Designing a nanobody against bacterial RecO

The target is the bacterial DNA repair protein RecO: MQKSFGYVLNRRPFRDTSLLLDIFTEDYGRICCVARPAKKRGKIVKGNTEPFRYLHLQWIGKGDVQTLVEADERGRHEIPPSELMMGLYLNELLLLLTQQHMPQNELFSAYKYTLHKLGDTQINRQILMRFEVYMLHIMGFPIDNIELSEEAIKQNVKYSFSSAEGITEIDMNYPVSSDIPIIHAQLLHQIKDMQSMDVKYWAELRPFLDKVISSLSPRVINTRKLLKL

The starting nanobody, numbered sequentially along its chain, is: QWQLVESGGGLVQAGGSLRLSCTASGFTVSTFLMGWYRQTAGNEREWVAFIYIWDDTFYADSVKGRFTISRDNAKNTVYLQMNSLKPEDTAVYYCAAKGYLGGKRRNYWGQGTPVTVSS

Structure prediction before any mutation:
């Protein structure tokens, strides 16, 4: 019997009366469970299988798909309907970019914090991009601490990103595919203090983050099509 | 060669305070995700807190409001100020650093400093 706090990231029908749940747990990483929300059997209320509820979970089994025994709501995030797509985007990022059964407490805390902040319309776009930068750092692809010379900043030197080499200065004589994420030194410098970042750099940062995340994701990120940042 | 050295642990009465220190060498704490974990006998390590590059701080629910993580970049040191200590806080406390150094992802751990909170 395993126990942890967690959030349902995704749910889908499974067989006649069951659900398959992808769950991000504090202590066991991302897990996959079958849930049978039958009233007579269950400590699992159907509403508790929805996203954005802070749950105390109990489950049993081994392997890739396990059995949910209990899901007790301990809190929920008051996310306005206008911000639900941002929350679903966060969930899709976790689904695509985390390994199953790999604990990442720091990412869990950052996700919980970000969900809490999704309701402040004055800062929502910044908080979502801040989460993406946190996630990249936690995953081993930091973009927020790149060493830059004063000359590179003055010249606004170009850099590329790849999972193999990270952030690397572009040799202007070497051809670069349009799919390769490109970022300039002045933006890299601004990311070091995103609270002070001039709003013009947000428009440059968004497409760079999209390309980096797409290059790391095994599949297309569907919620991005519906999300306006 | 890298090193993380924890200090400041010890025995304290419930309701008391301790300040843990973690001094790094071989890398800069301001460029790493720095955190504290704790472990009791027979259990997995439990995350306690971390401090991010932008000085954002995050806490496990069990310590929020009682513990404060901070960083002194000049001393290359991270602190955990622990107030209103409870017997449940008794554990070995580990400093950890996560980041990228020399083209590789690094997860560095200290040796730990024991904390005992008597009832």
């Amino acid at each position: 019997m395993q126990k942890s706090f967690g959030y349902v990231l995704n749910r889908r029908p499974f067989r006649d009366t069951s659900l398959l749940l992808d769950i991000f747990t504090e202590d066991y990483g991302r897990i996959c469970c079958v849930a049978r929300p039958a009233k007579k059997r269950g400590k699992i209320v159907k509403g508790n299988t929805e996203p954005f509820r802070y749950l105390h979970l109990q489950w049993i089994g081994k392997g890739d798909v396990q059995t949910l025994v209990e899901a007790d709501e301990r809190g929920r995030h008051e996310i306005p309907p206008s911000e639900l797509m941002m929350g679903l985007y966060l969930n899709e990022l976790l689904l695509l970019l985390t390994q199953q059964h790999m604990p990442q407490n720091e990412l869990f805390s950052a996700y919980k914090y970000t969900l809490h902040k999704l309701g402040d319309t004055q800062i929502n776009r910044q908080i979502l991009m801040r989460f993406e930068v946190y996630m990249l750092h936690i995953m081993g692809f930091p973009i927020d601490n790149i060493e830059l010379s004063e000359e590179a900043i003055k010249q606004n030197v170009k850099y590329s990103f790849s999972s193999a080499e990270g952030i690397t200065e572009i040799d202007m004589n070497y051809p670069v595919s349009s799919d390769i994420p490109i970022i300039h030194a002045q933006l890299l410098h601004q990311i070091k203090d995103m609270q002070s970042m001039d709003v013009k750099y947000w428009a440059e940062l968004r497409p760079f983050l999209d390309k980096v995340i797409s290059s790391l994701s095994p599949r297309v990120i569907n919620t991005r099509k519906l999300l306006k940042l | 060669q890298w090193q993380l050295v924890e200090s400041g642990g010890g025995l304290v009465q419930a309701g008391g305070s301790l300040r843990l220190s973690c001094t790094a060498s071989g890398f800069t704490v301001s460029t790493f995700l720095m955190g504290w974990y704790r472990q009791t006998a027979g259990n997995e390590r439990e995350w306690v807190a971390f401090i991010y590059i932008w000085d954002d701080t995050f806490y496990a629910d069990s310590v929020k409001g009682r513990f404060t993580i901070s960083r002194d970049n000049a001393k290359n040191t991270v602190y955990l100020q622990m107030n209103s200590l409870k017997p449940e806080d008794t554990a070995v406390y580990y400093c950890a650093a996560k980041g990228y150094l020399g083209g590789k992802r690094r997860n560095y751990w200290g040796q730990g400093t024991p904390v005992t909170v008597s009832s």

All structures and binding outcomes here are computed predictions, and none comes from an experiment.

1. The first step is W to E at position 54, in the binder's CDR2. The tryptophan rests against target R130, V133, Y134 and M194 and hydrogen bonds to the backbone of I191 and K192. Relative to the starting design, our baseline, the mutation seems to strongly disfavor complex formation. The variant has no reliable predicted placement on RecO. Glutamate might look like a partner for target R130, but it probably cannot replace the indole's broad surface or its hydrogen bond donor.

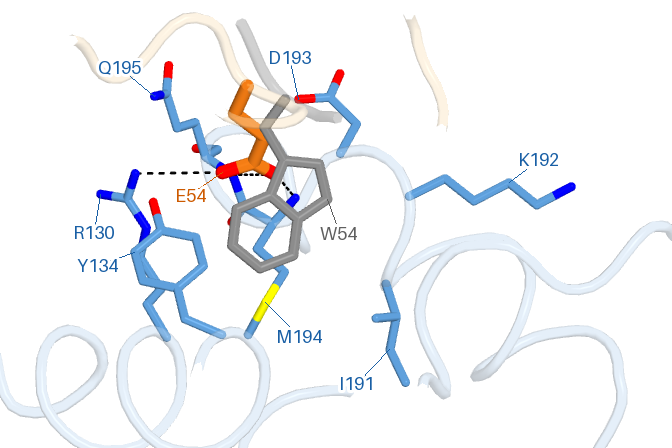
W to E at binder position 54, with the old side chain gray, the new one orange and target residues including R130, Y134 and M194 blue. Dashes in these pictures mark polar contacts in a single prediction; only those that persist from model to model count as bonds in the text.

2. Next is Y to F at position 100, in CDR3, where the tyrosine lies against target P142. The predicted binding outlook is strongly negative, so the tyrosine stays. No dependable bound structure emerges. Only a hydroxyl has been removed, and phenylalanine ought to be able to sit against a proline too, so the contacts don't explain this result.

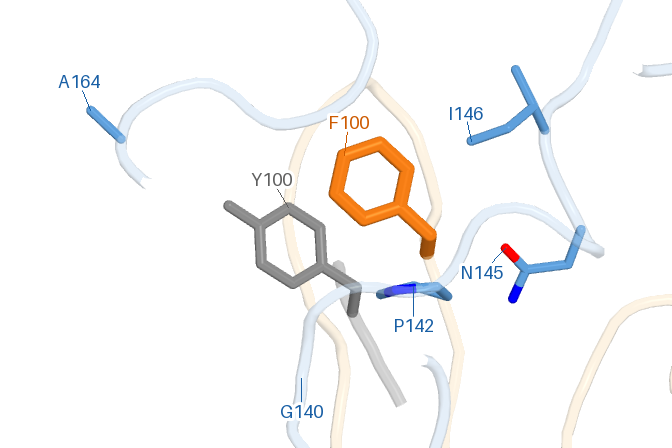
Y to F at binder position 100, with target G140, P142 and N145.

3. D to L at position 56 replaces a CDR2 aspartate that forms a salt bridge with target R130 and a hydrogen bond with Y134. The variant is expected to bind far less tightly than the baseline and is dropped. Its position on the target is uncertain. Leucine gives up both polar interactions, and its branched aliphatic side chain presumably offers too little in return.

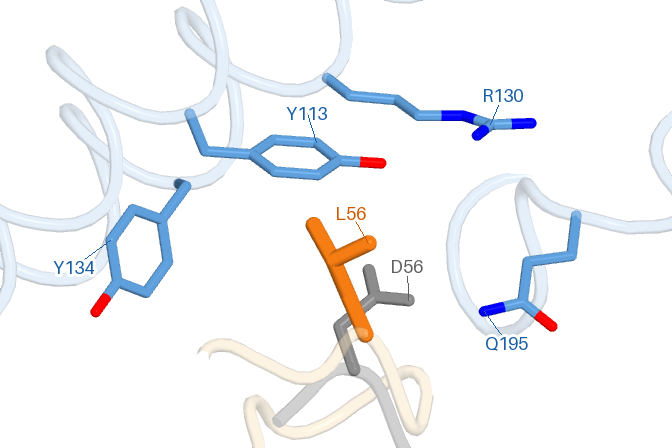
D to L at binder position 56, with target Y113, R130 and Y134.

4. G to N at position 99 adds a side chain to a CDR3 residue that only grazes target H137. With this mutation, the binder is predicted to grip much more loosely, so the glycine is retained. The complex cannot be modelled with confidence. Such a faint contact hardly explains the loss, though the loop may need glycine's small size or backbone freedom.

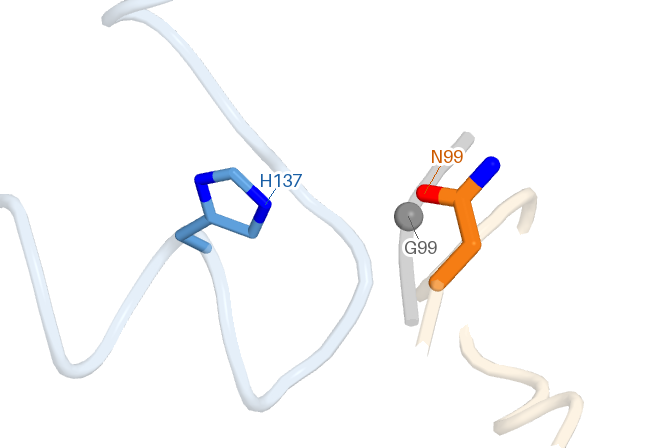
G to N at binder position 99, with target H137.

5. W to V at position 54 puts a small hydrophobic residue where the indole meets target R130, V133, Y134 and M194. Here the mutation sharply lowers predicted binding, and the baseline stands. No convincing binding mode is found. Valine is probably too short to span this patch, and its side chain cannot hydrogen bond to the target backbone.

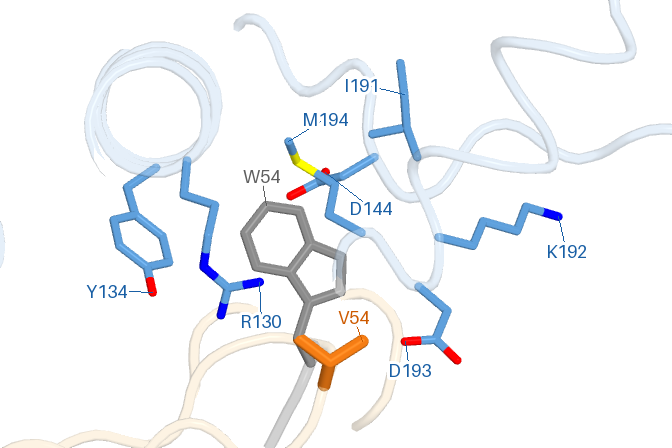
W to V at binder position 54, overlaid on the baseline pose, with target R130, Y134, I191 and M194.

6. W to M at position 54 tries a longer, flexible side chain against the same target residues. If the binder takes it on, its modelled engagement is severely impaired, so W54 remains. Again there is no trustworthy placement. Taken with glutamate and valine, this suggests that the site needs more than hydrophobicity, probably the flat ring, its NH donor or both.

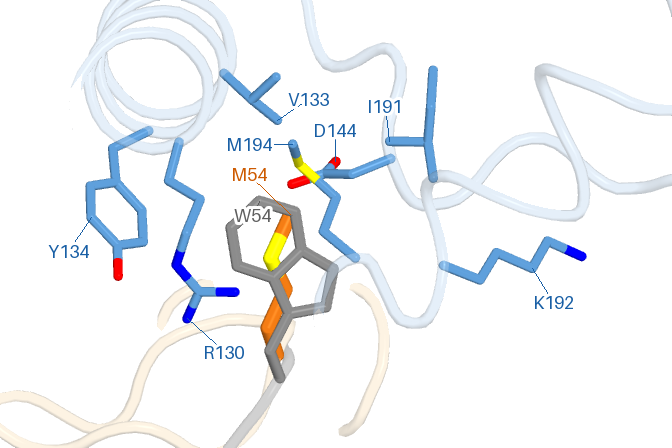
W to M at binder position 54, overlaid on the baseline pose, with target R130, V133, Y134 and M194.

7. R to F at position 105 changes a CDR3 arginine that touches target G140. Relative to the baseline, the mutation is predicted to favor complex formation, and it is carried forward. The phenylalanine keeps that contact and also reaches target H137 and P142. Elsewhere, binder D56 gains packing and a hydrogen bond with target Y113, while binder W54 loses its hydrogen bond to the backbone of target K192. A rigid aromatic ring likely covers this histidine, glycine and proline surface better than a flexible, charged chain.

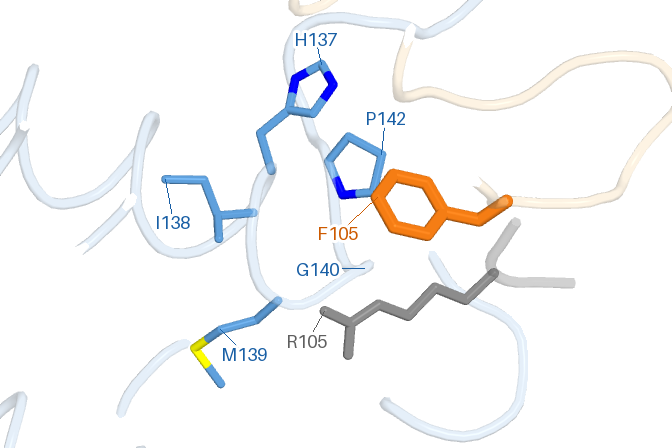
R to F at binder position 105, with target H137, I138, G140 and P142.

8. This step makes I to R at position 53, in CDR2, where the isoleucine sits against target D144. The computed binding outlook is positive, and R53 joins F105 in the baseline. The arginine forms a salt bridge with target D144, hydrogen bonds to its backbone, and lies along both D144 and K192. Binder T28 also picks up a hydrogen bond to target E147. The likely benefit is that an acidic target residue now has a complementary partner in place of plain hydrocarbon.

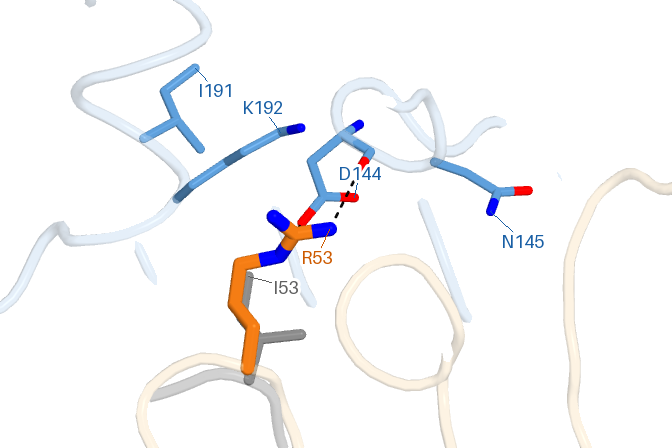
I to R at binder position 53, with target D144, N145 and K192.

9. Y to Q at position 52 replaces a CDR2 ring that now nestles against target V133, Y134 and H137. By prediction, the variant should bind much less tightly than the baseline, so it is set aside. Of those partners, glutamine keeps only Y134. The hydrogen bond from binder T28 to target E147 disappears, as does the contact between binder W47 and target E106. A slim polar side chain probably fits this helical surface less fully than tyrosine does.

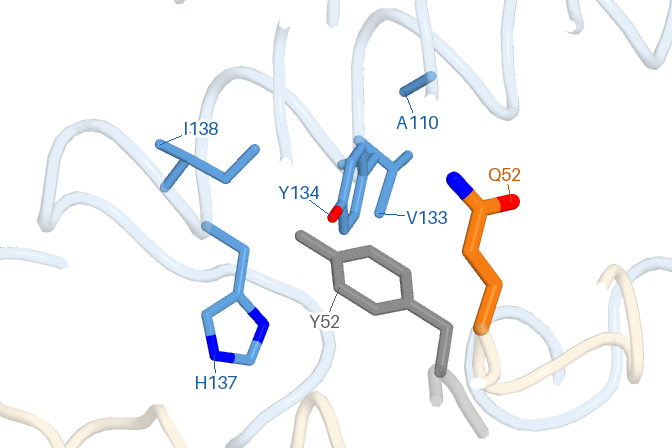
Y to Q at binder position 52, with target V133, Y134 and H137.

10. Y to T at position 100 shrinks a residue that touches target P142 and, in this baseline, hydrogen bonds through its backbone to target N145. Once the change is made, the binder is expected to grip about as tightly as before, and the baseline keeps Y100. Threonine loses the proline contact but retains the backbone bond, and binder W54 gains contact with target I191. The ring therefore looks dispensable here. Threonine has a hydroxyl, which phenylalanine in step 2 lacks, but no contact shows a role for it and the two baselines differ.

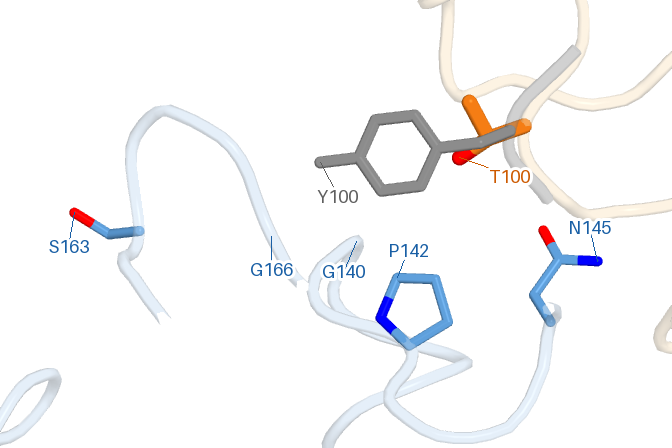
Y to T at binder position 100, with target G140, P142 and N145.

11. Y to W at position 52 enlarges the ring that meets target V133, Y134 and H137. Here the mutation greatly lowers computed binding and is not kept. Tryptophan touches target Y134 and I138 but leaves V133 and H137, and the same binder T28 and W47 contacts vanish as in step 9. Since glutamine and tryptophan both fare badly, tyrosine's particular shape probably matters more than bulk or aromaticity alone.

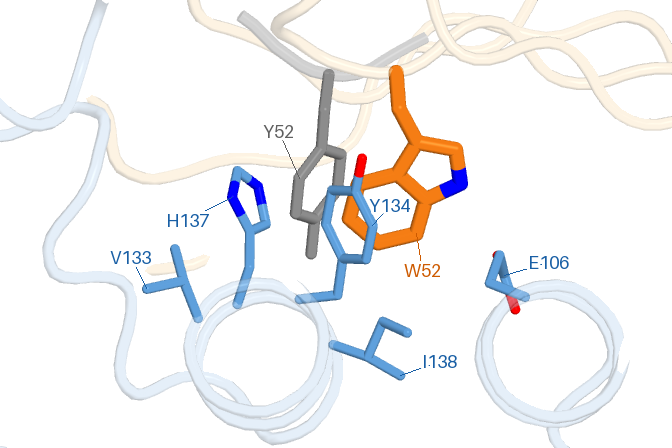
Y to W at binder position 52, with target V133, Y134, H137 and I138.

12. D to W at position 56 replaces an aspartate that has a salt bridge with target R130, plus packing and hydrogen bonds with Y113 and Y134. If the binder takes this on, its engagement is predicted to be enhanced, and the variant becomes the baseline. Tryptophan lies against the same target residues without those polar bonds. Binder T31 gains a hydrogen bond to target N145, and binder L33 shifts from target H137 to E106 and Y134. Binder Y37 loses its hydrogen bond to target E106, and binder W47 its contact there. A broad indole among tyrosines and an arginine plausibly repays the lost polar interactions in a way leucine cannot.

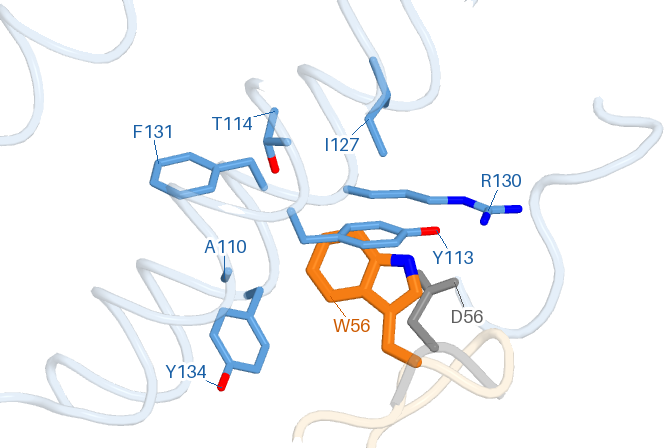
D to W at binder position 56, with target Y113, R130 and Y134.

13. F to N at position 105 puts a small amide in place of the ring now covering target H137, I138, G140 and P142. Relative to the baseline, this seems to strongly disfavor the modelled complex, so F105 stays. Asparagine reaches only G140. Binder Y52 gains a hydrogen bond to target H137, and binder D61 trades a like-charge approach to target E26 for a hydrogen bond with target Y54 and a salt bridge with target K112. These gains apparently cannot offset the lost ring packing, which also fits the weaker prediction for arginine here.

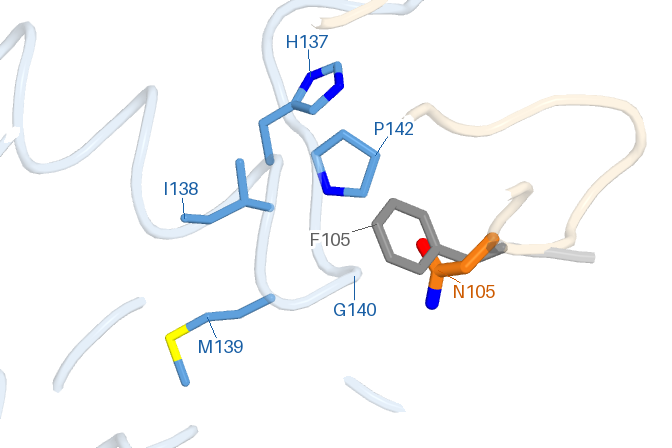
F to N at binder position 105, with target H137, I138, G140 and P142.

14. W to K at position 56 swaps the indole lying against target Y113, R130 and Y134 for a flexible cation. The predicted binding outlook is strongly negative, and W56 is retained. The variant has no well-defined bound arrangement. Lysine probably both sacrifices the broad packing and brings a positive charge too near target R130.

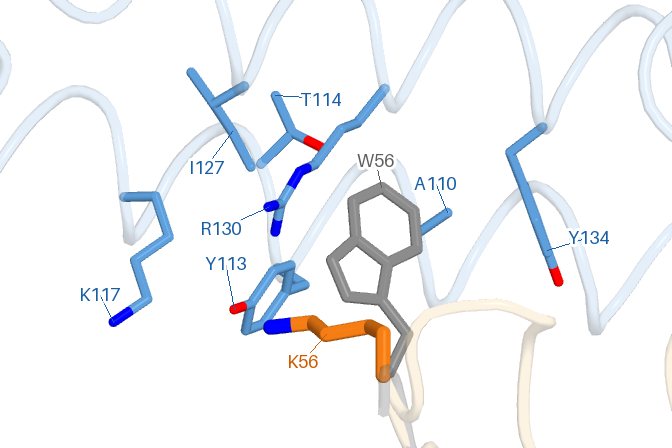
W to K at binder position 56, overlaid on the baseline pose, with target Y113, K117, R130 and Y134.

The best design overall combines I to R at position 53, D to W at position 56 and R to F at position 105. It has a confidently modelled interface and is predicted to bind far better than the starting nanobody.

Its sequence is: QWQLVESGGGLVQAGGSLRLSCTASGFTVSTFLMGWYRQTAGNEREWVAFIYRWDWTFYADSVKGRFTISRDNAKNTVYLQMNSLKPEDTAVYYCAAKGYLGGKFRNYWGQGTPVTVSS

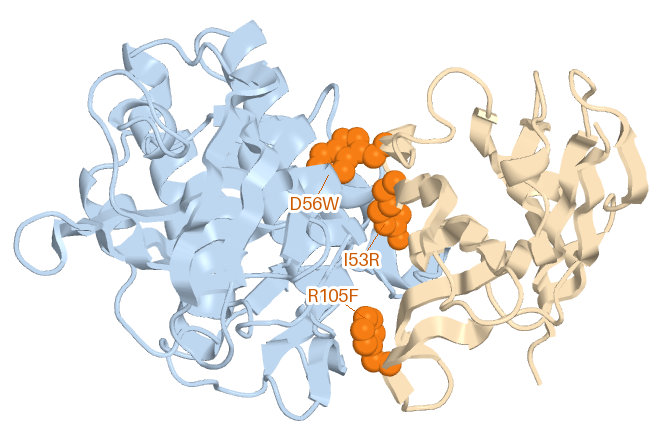
The whole final complex, with the target pale blue, the binder pale orange and the side chains that differ from the start as orange spheres.

Against RecO, the predictions favor an aromatic CDR2 face over the helical surface around target Y113, R130, V133 and Y134. On the binder, that means tyrosine at 52, tryptophan at 54 for packing and hydrogen bonds to the target backbone, and tryptophan at 56, where aspartate is a workable second choice. Binder F58 also contacts this surface, though no step tests it. Alongside that face, the predictions favor arginine at 53 to pair with target D144, and phenylalanine at 105 to cover target H137, I138, G140 and P142.

They argue against replacing binder W54 with an acidic or aliphatic residue, exchanging Y52 for glutamine or tryptophan, and using leucine or lysine at 56 or asparagine at 105. Glycine is preferred to asparagine at 99. Position 100 meets the target through its backbone in the final model, and tyrosine or threonine looks safer there than phenylalanine.